# Side-chain changes in a minibinder against a DUF4406 protein

The target is a bacterial DUF4406 domain-containing protein.

Target sequence: MILVAGPYRSGTGDDPAKLRANVDSMNDVAVRLFRQGHLPVTGEALALPLIERAGSGTVGDAVFDEIFHPISSRLLSRCDAVLRVGGPSAGADEMVRQARAEGKLVFTALDDVPGPA

Starting binder sequence: MTEEQRVERLILLAFKQAIRDLARSPGADDERYNALNGRFASAHRRYKSGELSSDEARAELARIVS

This is the structural model for those sequences.
Amino acid sequence: MILVAGPYRSGTGDDPAKLRANVDSMNDVAVRLFRQGHLPVTGEALALPLIERAGSGTVGDAVFDEIFHPISSRLLSRCDAVLRVGGPSAGADEMVRQARAEGKLVFTALDDVPGPA
Amino acid sequence: MTEEQRVERLILLAFKQAIRDLARSPGADDERYNALNGRFASAHRRYKSGELSSDEARAELARIVS
Repeated sequence: MILVAGPYRSGTGDDPAKLRANVDSMNDVAVRLFRQGHLPVTGEALALPLIERAGSGTVGDAVFDEIFHPISSRLLSRCDAVLRVGGPSAGADEMVRQARAEGKLVFTALDDVPGPA
Repeated sequence: MTEEQRVERLILLAFKQAIRDLARSPGADDERYNALNGRFASAHRRYKSGELSSDEARAELARIVS
């Protein structure tokens, strides 16, 4: 299982169109990993529906902050690897730091990811 | 299963084991993680480009994990 990690809020000013573009970019990479035979995941795909059901009113409110990073961290602990994509992101860089601390693989380019074991 | 798929599977498994061993060692740091990442990424890229044969790629993996 491979976590695709990249910017979500970083550099967006919480503009809905830019947030969506960041999610679409990570999901485009995830589709390519799936077609190679991997199981891709994103923190956003897991976290955002739960944040909505938990009653978040806006990106970055208390409900958002309660769920977004902690659930992404729990998801990563179940993964074998991180694929770090896109531009600057403190959240994505924290995922890389956690992956290394937990003995997981870190890739920085899709072309560096071997076929599944 | 193709020979390419077999070699790529071996690269992934060898990389997983080497990173697990590094993560358990008392001297793990970013420099050592980056060096291992670089060696495996290079071996994979050289195999995919045709610079390394299947046998040469297996030998390169053995050197990295020795």

All structures and outcomes here are computed predictions, not measurements, and real binding may differ.

## Leu12Tyr

The starting binder is the first reference, the design to beat. Its Leu12, in helix 1, rests against target Pro114, Pro116 and Ala117. What does a larger, aromatic tyrosine do here?

The change is predicted to be neutral, and the reference stays. Tyr12 keeps target Pro114 but trades the other partners for His38, Leu105 and Phe107, so gains and losses may cancel.

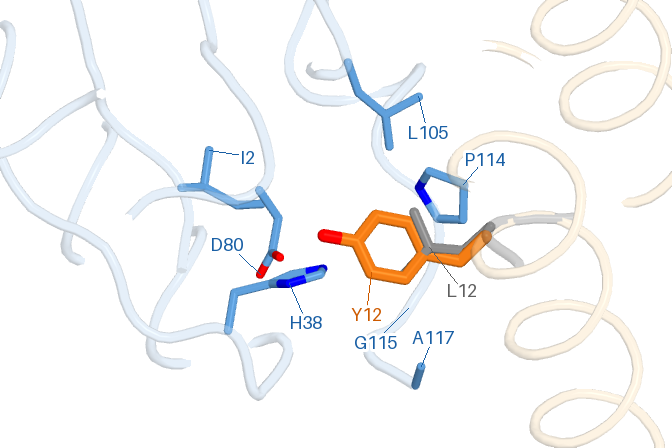
Leu12Tyr near target His38, Leu105 and Pro114, with the old side chain gray, the new one orange and target residues blue. The close-ups each come from a single predicted structure, whose polar contacts are dashed; some don't hold up in repeat predictions, and the text doesn't count them.

## His44Asn

His44, in binder helix 2, lies against target Pro114. Can a smaller polar residue, asparagine, stand in?

Predicted affinity is far lower. The model cannot place this mutant reliably, so its contacts are unknown. One possibility is that the proline needs a ring to lean on.

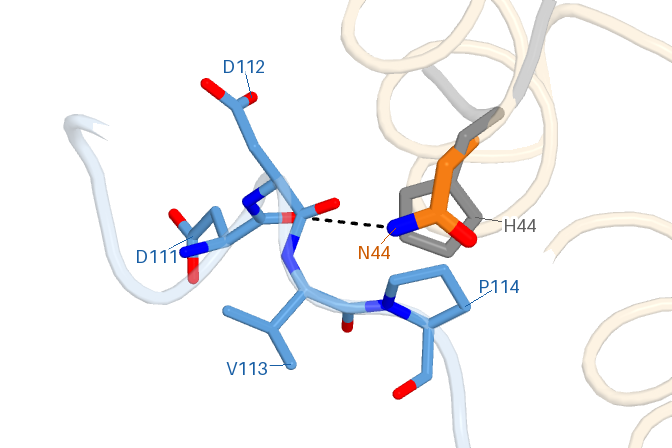
His44Asn beside target Asp112, Val113 and Pro114.

## Asn34Asp

Binder Asn34, in helix 2, hydrogen-bonds to target Arg100. What follows when its amide becomes a carboxylate?

The change is predicted to be beneficial, and this mutant becomes the reference. Asp34 forms a salt bridge with Arg100, probably adding charge attraction with almost no change in shape.

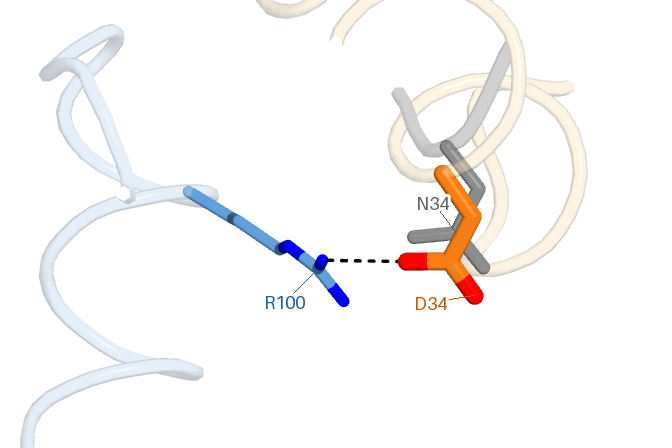
Asn34Asp with target Arg100.

## Arg9Glu

Arg9, in binder helix 1, touches Ala117, the last residue of the target chain. Does reversing its charge matter?

The mutant underperforms in silico. Glu9 still touches Ala117, so the contacts do not explain the drop, though repulsion from the chain's terminal carboxylate is conceivable.

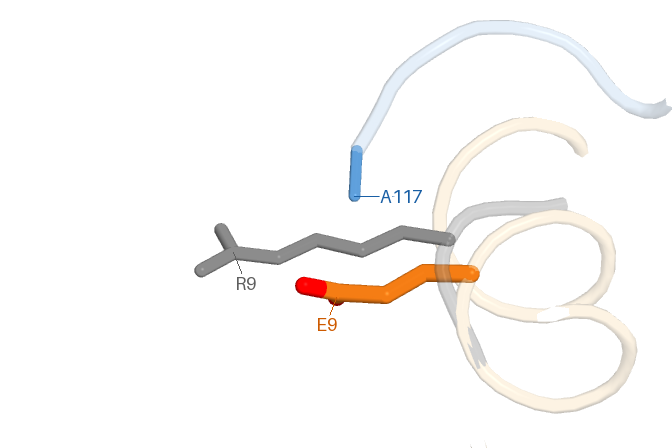
Arg9Glu with target Ala117.

## Ile19Leu

Binder Ile19, in helix 1, sits against target Gly103 and Leu105. How does its isomer leucine fare?

The swap is predicted to be severely damaging, and no dependable bound structure emerges. Since both residues are similarly hydrophobic, the position of the branch may be what counts.

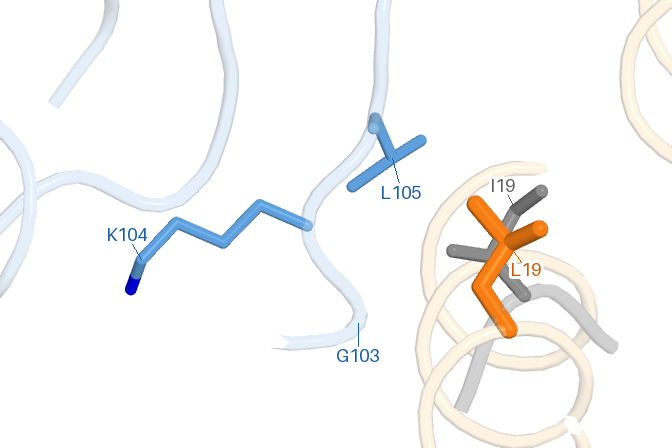
Ile19Leu near target Gly103, Lys104 and Leu105.

## Asp34Phe

The binder's Asp34 pairs with target Arg100. What if an aromatic ring replaces the charge?

By the model, this mutant is far less likely to bind. Phe34 lies against Arg100, but the salt bridges from binder positions 34 and 30 both vanish, as does the contact of binder Ala41 with target Asp112. Packing seems a poor substitute for charge pairing here.

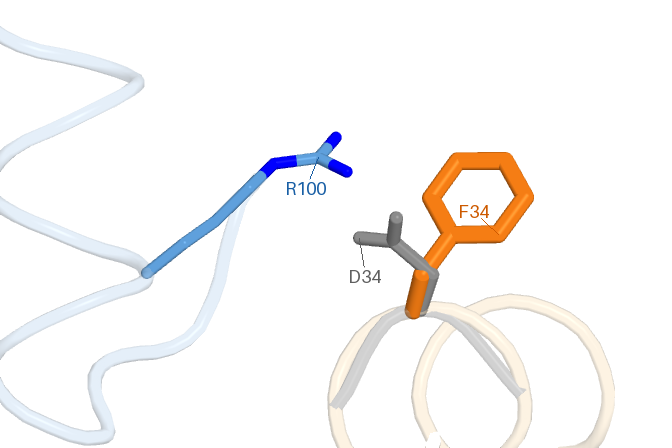
Asp34Phe with target Arg100, the old binder overlaid on the new pose.

## Ile19Lys

Ile19 of the binder covers target Gly103 and Leu105. How does a flexible, positive lysine compare?

Predicted affinity is much lower, and the model settles on no trustworthy arrangement. A charge is plausibly costly where a compact hydrocarbon used to fit.

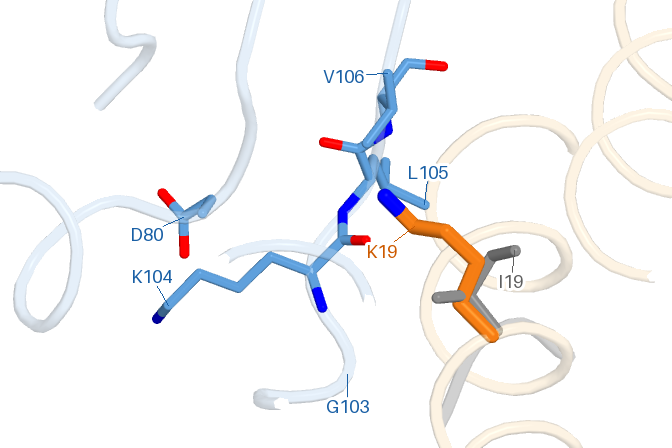
Ile19Lys, overlaid on the earlier design's pose, near target Asp80, Gly103 and Leu105.

## Ile19Arg

Arginine offers longer reach and more hydrogen-bond donors. What happens when it replaces binder Ile19 against target Gly103 and Leu105?

This change is predicted to be strongly deleterious, again without a reliable complex. Together with leucine and lysine, it suggests that the site needs isoleucine's particular nonpolar shape.

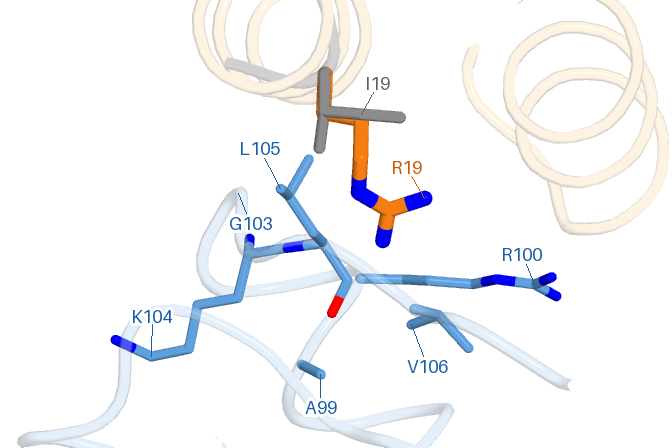
Ile19Arg, overlaid on the earlier design's pose, near target Arg100, Gly103 and Leu105.

## Phe15Tyr

Phe15, in binder helix 1, contacts Leu105 and Phe107 on a target strand. What does adding a hydroxyl do?

The mutant underperforms the reference in silico. Tyr15 keeps both contacts and adds a hydrogen bond to the backbone of target Val106, so contacts alone do not explain the result. Extra bulk may be unwelcome here.

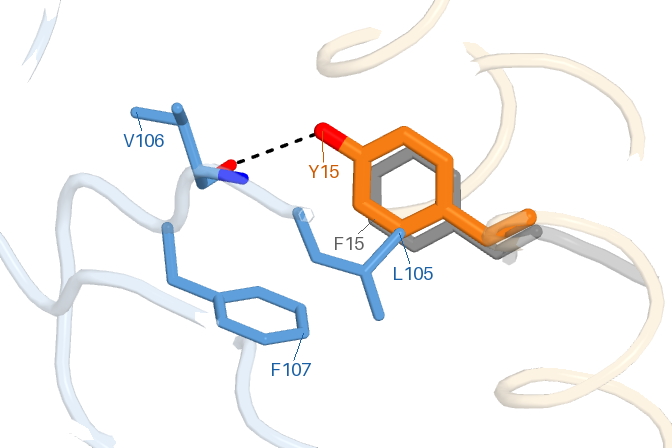
Phe15Tyr beside target Leu105, Val106 and Phe107.

## Glu8Gln

Binder Glu8, in helix 1, touches target Pro114 and hydrogen-bonds to the backbone of Gly115. Is uncharged glutamine equivalent?

Predicted affinity is lower. Gln8 retains the hydrogen bond but leaves Pro114, and binder Lys16 loses contact with target Leu105. The carboxylate may hold this loop more firmly than an amide does.

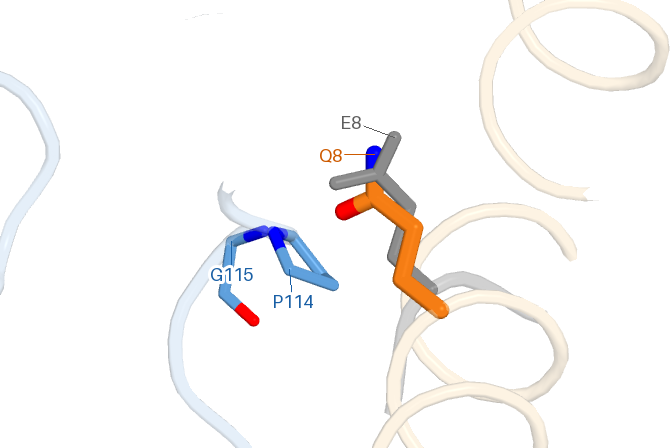
Glu8Gln with target Pro114 and Gly115.

## Asp30Gln

Asp30, in binder helix 2, shares target Arg100 with binder Asp34, each forming a salt bridge. What is the effect of a neutral glutamine at position 30?

The change is predicted to be deleterious. Gln30 only grazes Arg100, and binder Arg45 gains a salt bridge to target Asp112 as binder Ala41 loses touch with it. The new pairing apparently does not repay the losses.

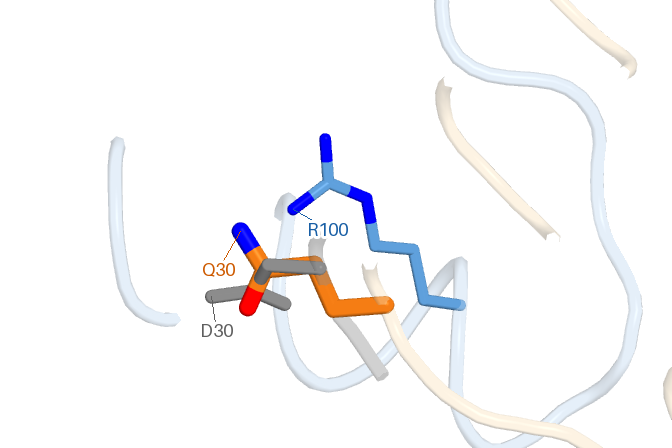
Asp30Gln with target Arg100.

## Phe15Ala

The ring of binder Phe15 meets target Leu105 and Phe107. What happens when only a methyl group remains?

Predicted affinity is far higher, and this mutant, which also carries Asp34, becomes the reference. Ala15 touches only Leu105. Binder Tyr33 trades its hydrogen bond to the backbone of target Arg100 for bonds to the backbone of Lys104 and Val106. Binder Lys16 settles against target Asp80, while binder Ala41 leaves target Asp112. Removing the ring probably relieves crowding and lets the helices sit better along the strand.

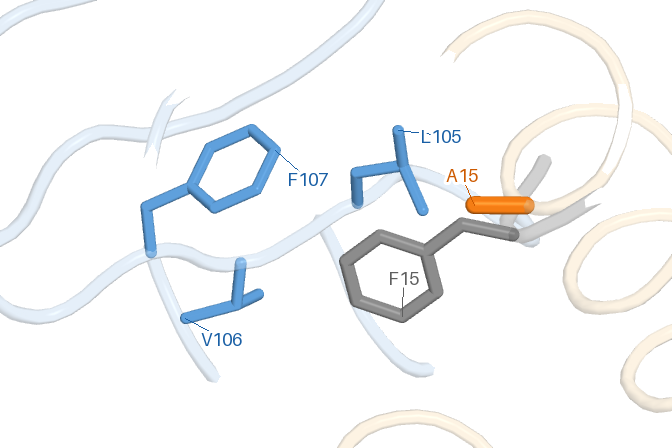
Phe15Ala beside target Leu105, Val106 and Phe107.

## Arg20Lys

Arg20, in binder helix 1, just brushes target Gly103. Does it matter which positive residue sits here?

Lysine is predicted to be tolerated, with no clear gain, so the reference keeps arginine. Lys20 makes the same faint contact, suggesting that this position contributes little.

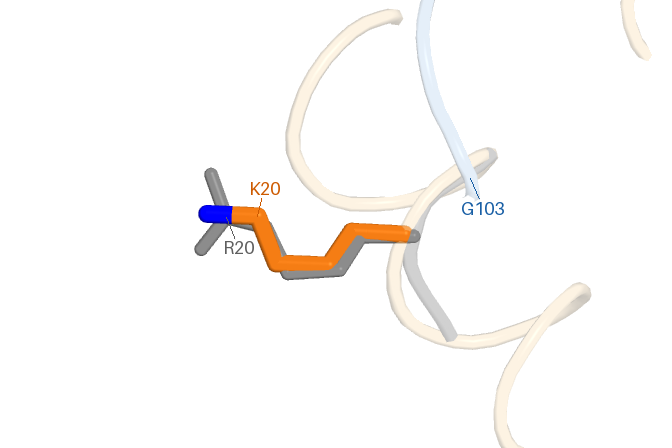
Arg20Lys with target Gly103.

## His44Phe

In the reference, binder His44 lies against target Asp112 and Pro114 and hydrogen-bonds to the Asp112 backbone. How does a nonpolar ring perform?

The change is predicted to be neutral, and histidine stays. Phe44 touches target Asp112, Val113 and Pro114 without the hydrogen bond, and binder Lys48 loses its bond to the backbone of target Asp111. Broader ring packing may make up the difference.

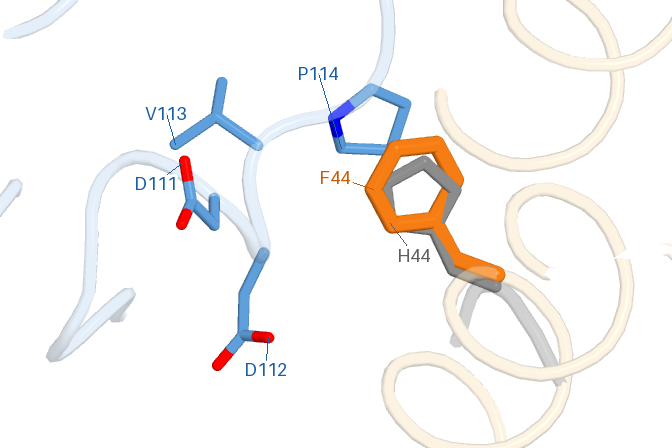
His44Phe near target Asp111, Asp112, Val113 and Pro114.

## Glu8Leu

Binder Glu8 meets target Pro114 and bonds to the Gly115 backbone. What does hydrophobic leucine do beside this proline-rich loop?

The mutant underperforms by a wide margin in silico. Leu8 touches target Gly115 and Pro116, but its side chain cannot hydrogen-bond. Binder Tyr33 also reverts from target Lys104 and Val106 to Arg100. Losing the polar anchor may unsettle the wider interface, which would fit the milder cost of glutamine.

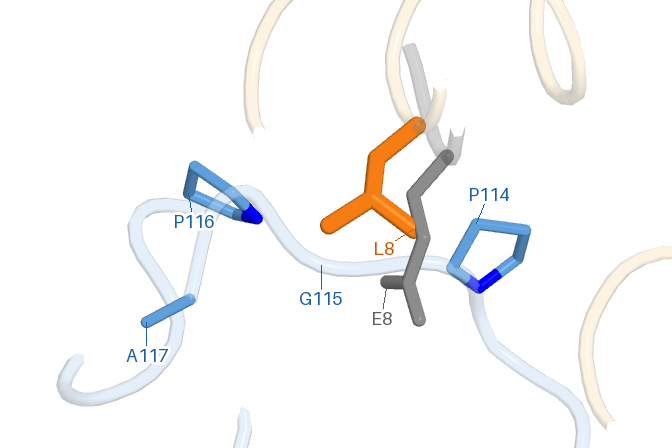
Glu8Leu near target Pro114, Gly115 and Pro116.

## Lys48Ile

Lys48, in binder helix 2, donates a hydrogen bond to the backbone of target Asp111. What comes of a shorter, branched isoleucine?

The model makes binding much less likely. Ile48 finds no lasting partner on the target, and binder Tyr33 loses its bond to target Val106. The Asp111 bond also disappears in His44Phe, but here there seems to be no new packing to compensate.

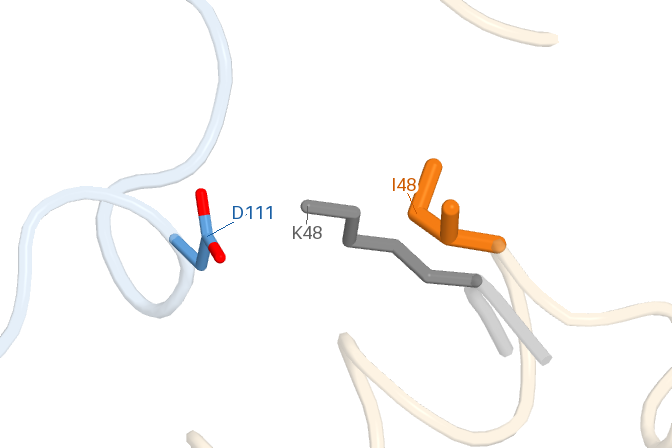
Lys48Ile with target Asp111.

## His44Met

Binder His44 contacts target Asp112 and Pro114, bonding to the backbone of the former. Can flexible methionine fill the same space?

Methionine is predicted to be highly damaging, leaving the binder's placement uncertain. With phenylalanine tolerated and asparagine not, a flat ring looks like the feature that matters.

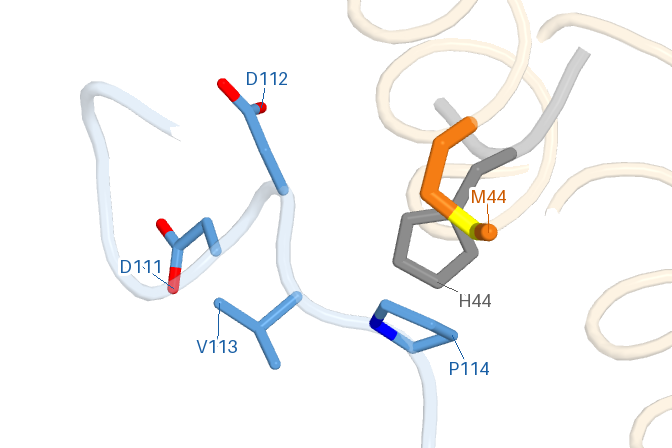
His44Met beside target Asp112, Val113 and Pro114.

## Ala41Ile

Ala41, in binder helix 2, has no consistent contact with the target in the reference. What does a bulkier isoleucine do?

The change is predicted to be advantageous and is carried forward. Ile41 reaches target Phe107 and Asp112, and binder Tyr33 now rests on target Val106. Filling this space appears to outweigh the loss of the salt bridge between binder Asp30 and target Arg100.

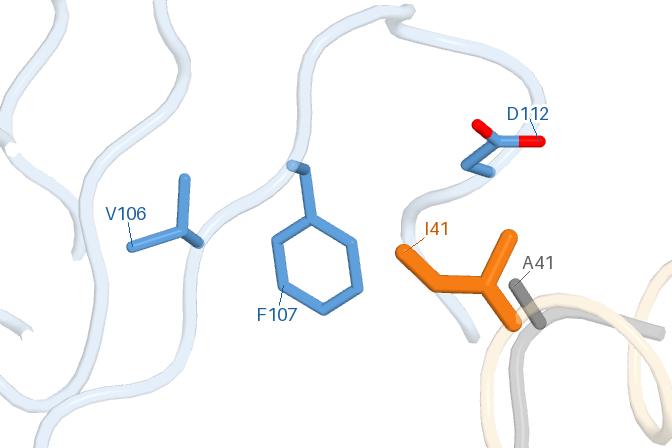
Ala41Ile near target Val106, Phe107 and Asp112.

## Asn34Asp, Phe15Ala and Ala41Ile together

The best design overall combines these three changes, and its predicted affinity is far higher than that of the starting binder.

Final binder sequence: MTEEQRVERLILLAAKQAIRDLARSPGADDERYDALNGRFISAHRRYKSGELSSDEARAELARIVS

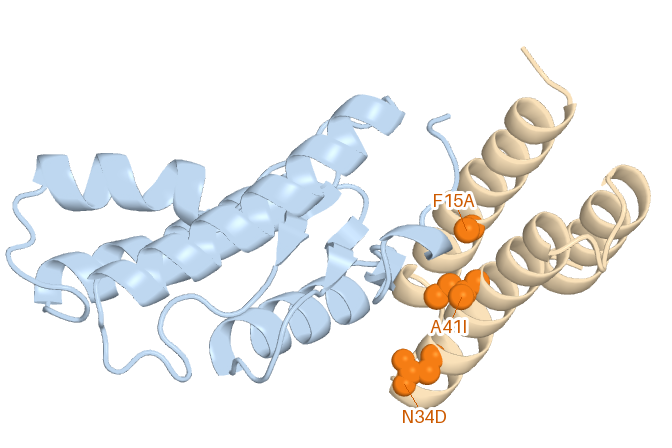
The final complex, with the target pale blue, the binder pale orange and side chains that differ from the start as orange spheres.

## What this target wants from a binder

Along the target strand from Leu105 to Phe107, the predictions favor carefully sized nonpolar side chains: a small alanine at binder position 15 and isoleucines at 19 and 41. Binder Tyr33 and Asn37 add hydrogen bonds to the backbone there.

Along target Asp111 to Ala117, they favor glutamate at binder position 8 and lysine at 48 for backbone hydrogen bonds, a ring at 44, and arginine over glutamate at 9. Position 12 accepts leucine or tyrosine. Among the charge pairs, binder Asp34 with target Arg100 is favored over both alternatives tried, and the final model also pairs binder Lys16 with target Asp80 and binder Arg45 with target Asp112.

In the binder, the predictions argue against aromatic bulk at 15 or 34, leucine or a positive charge at 19, a ringless residue at 44, glutamine at 8 or 30, and hydrophobic replacements at 8 or 48.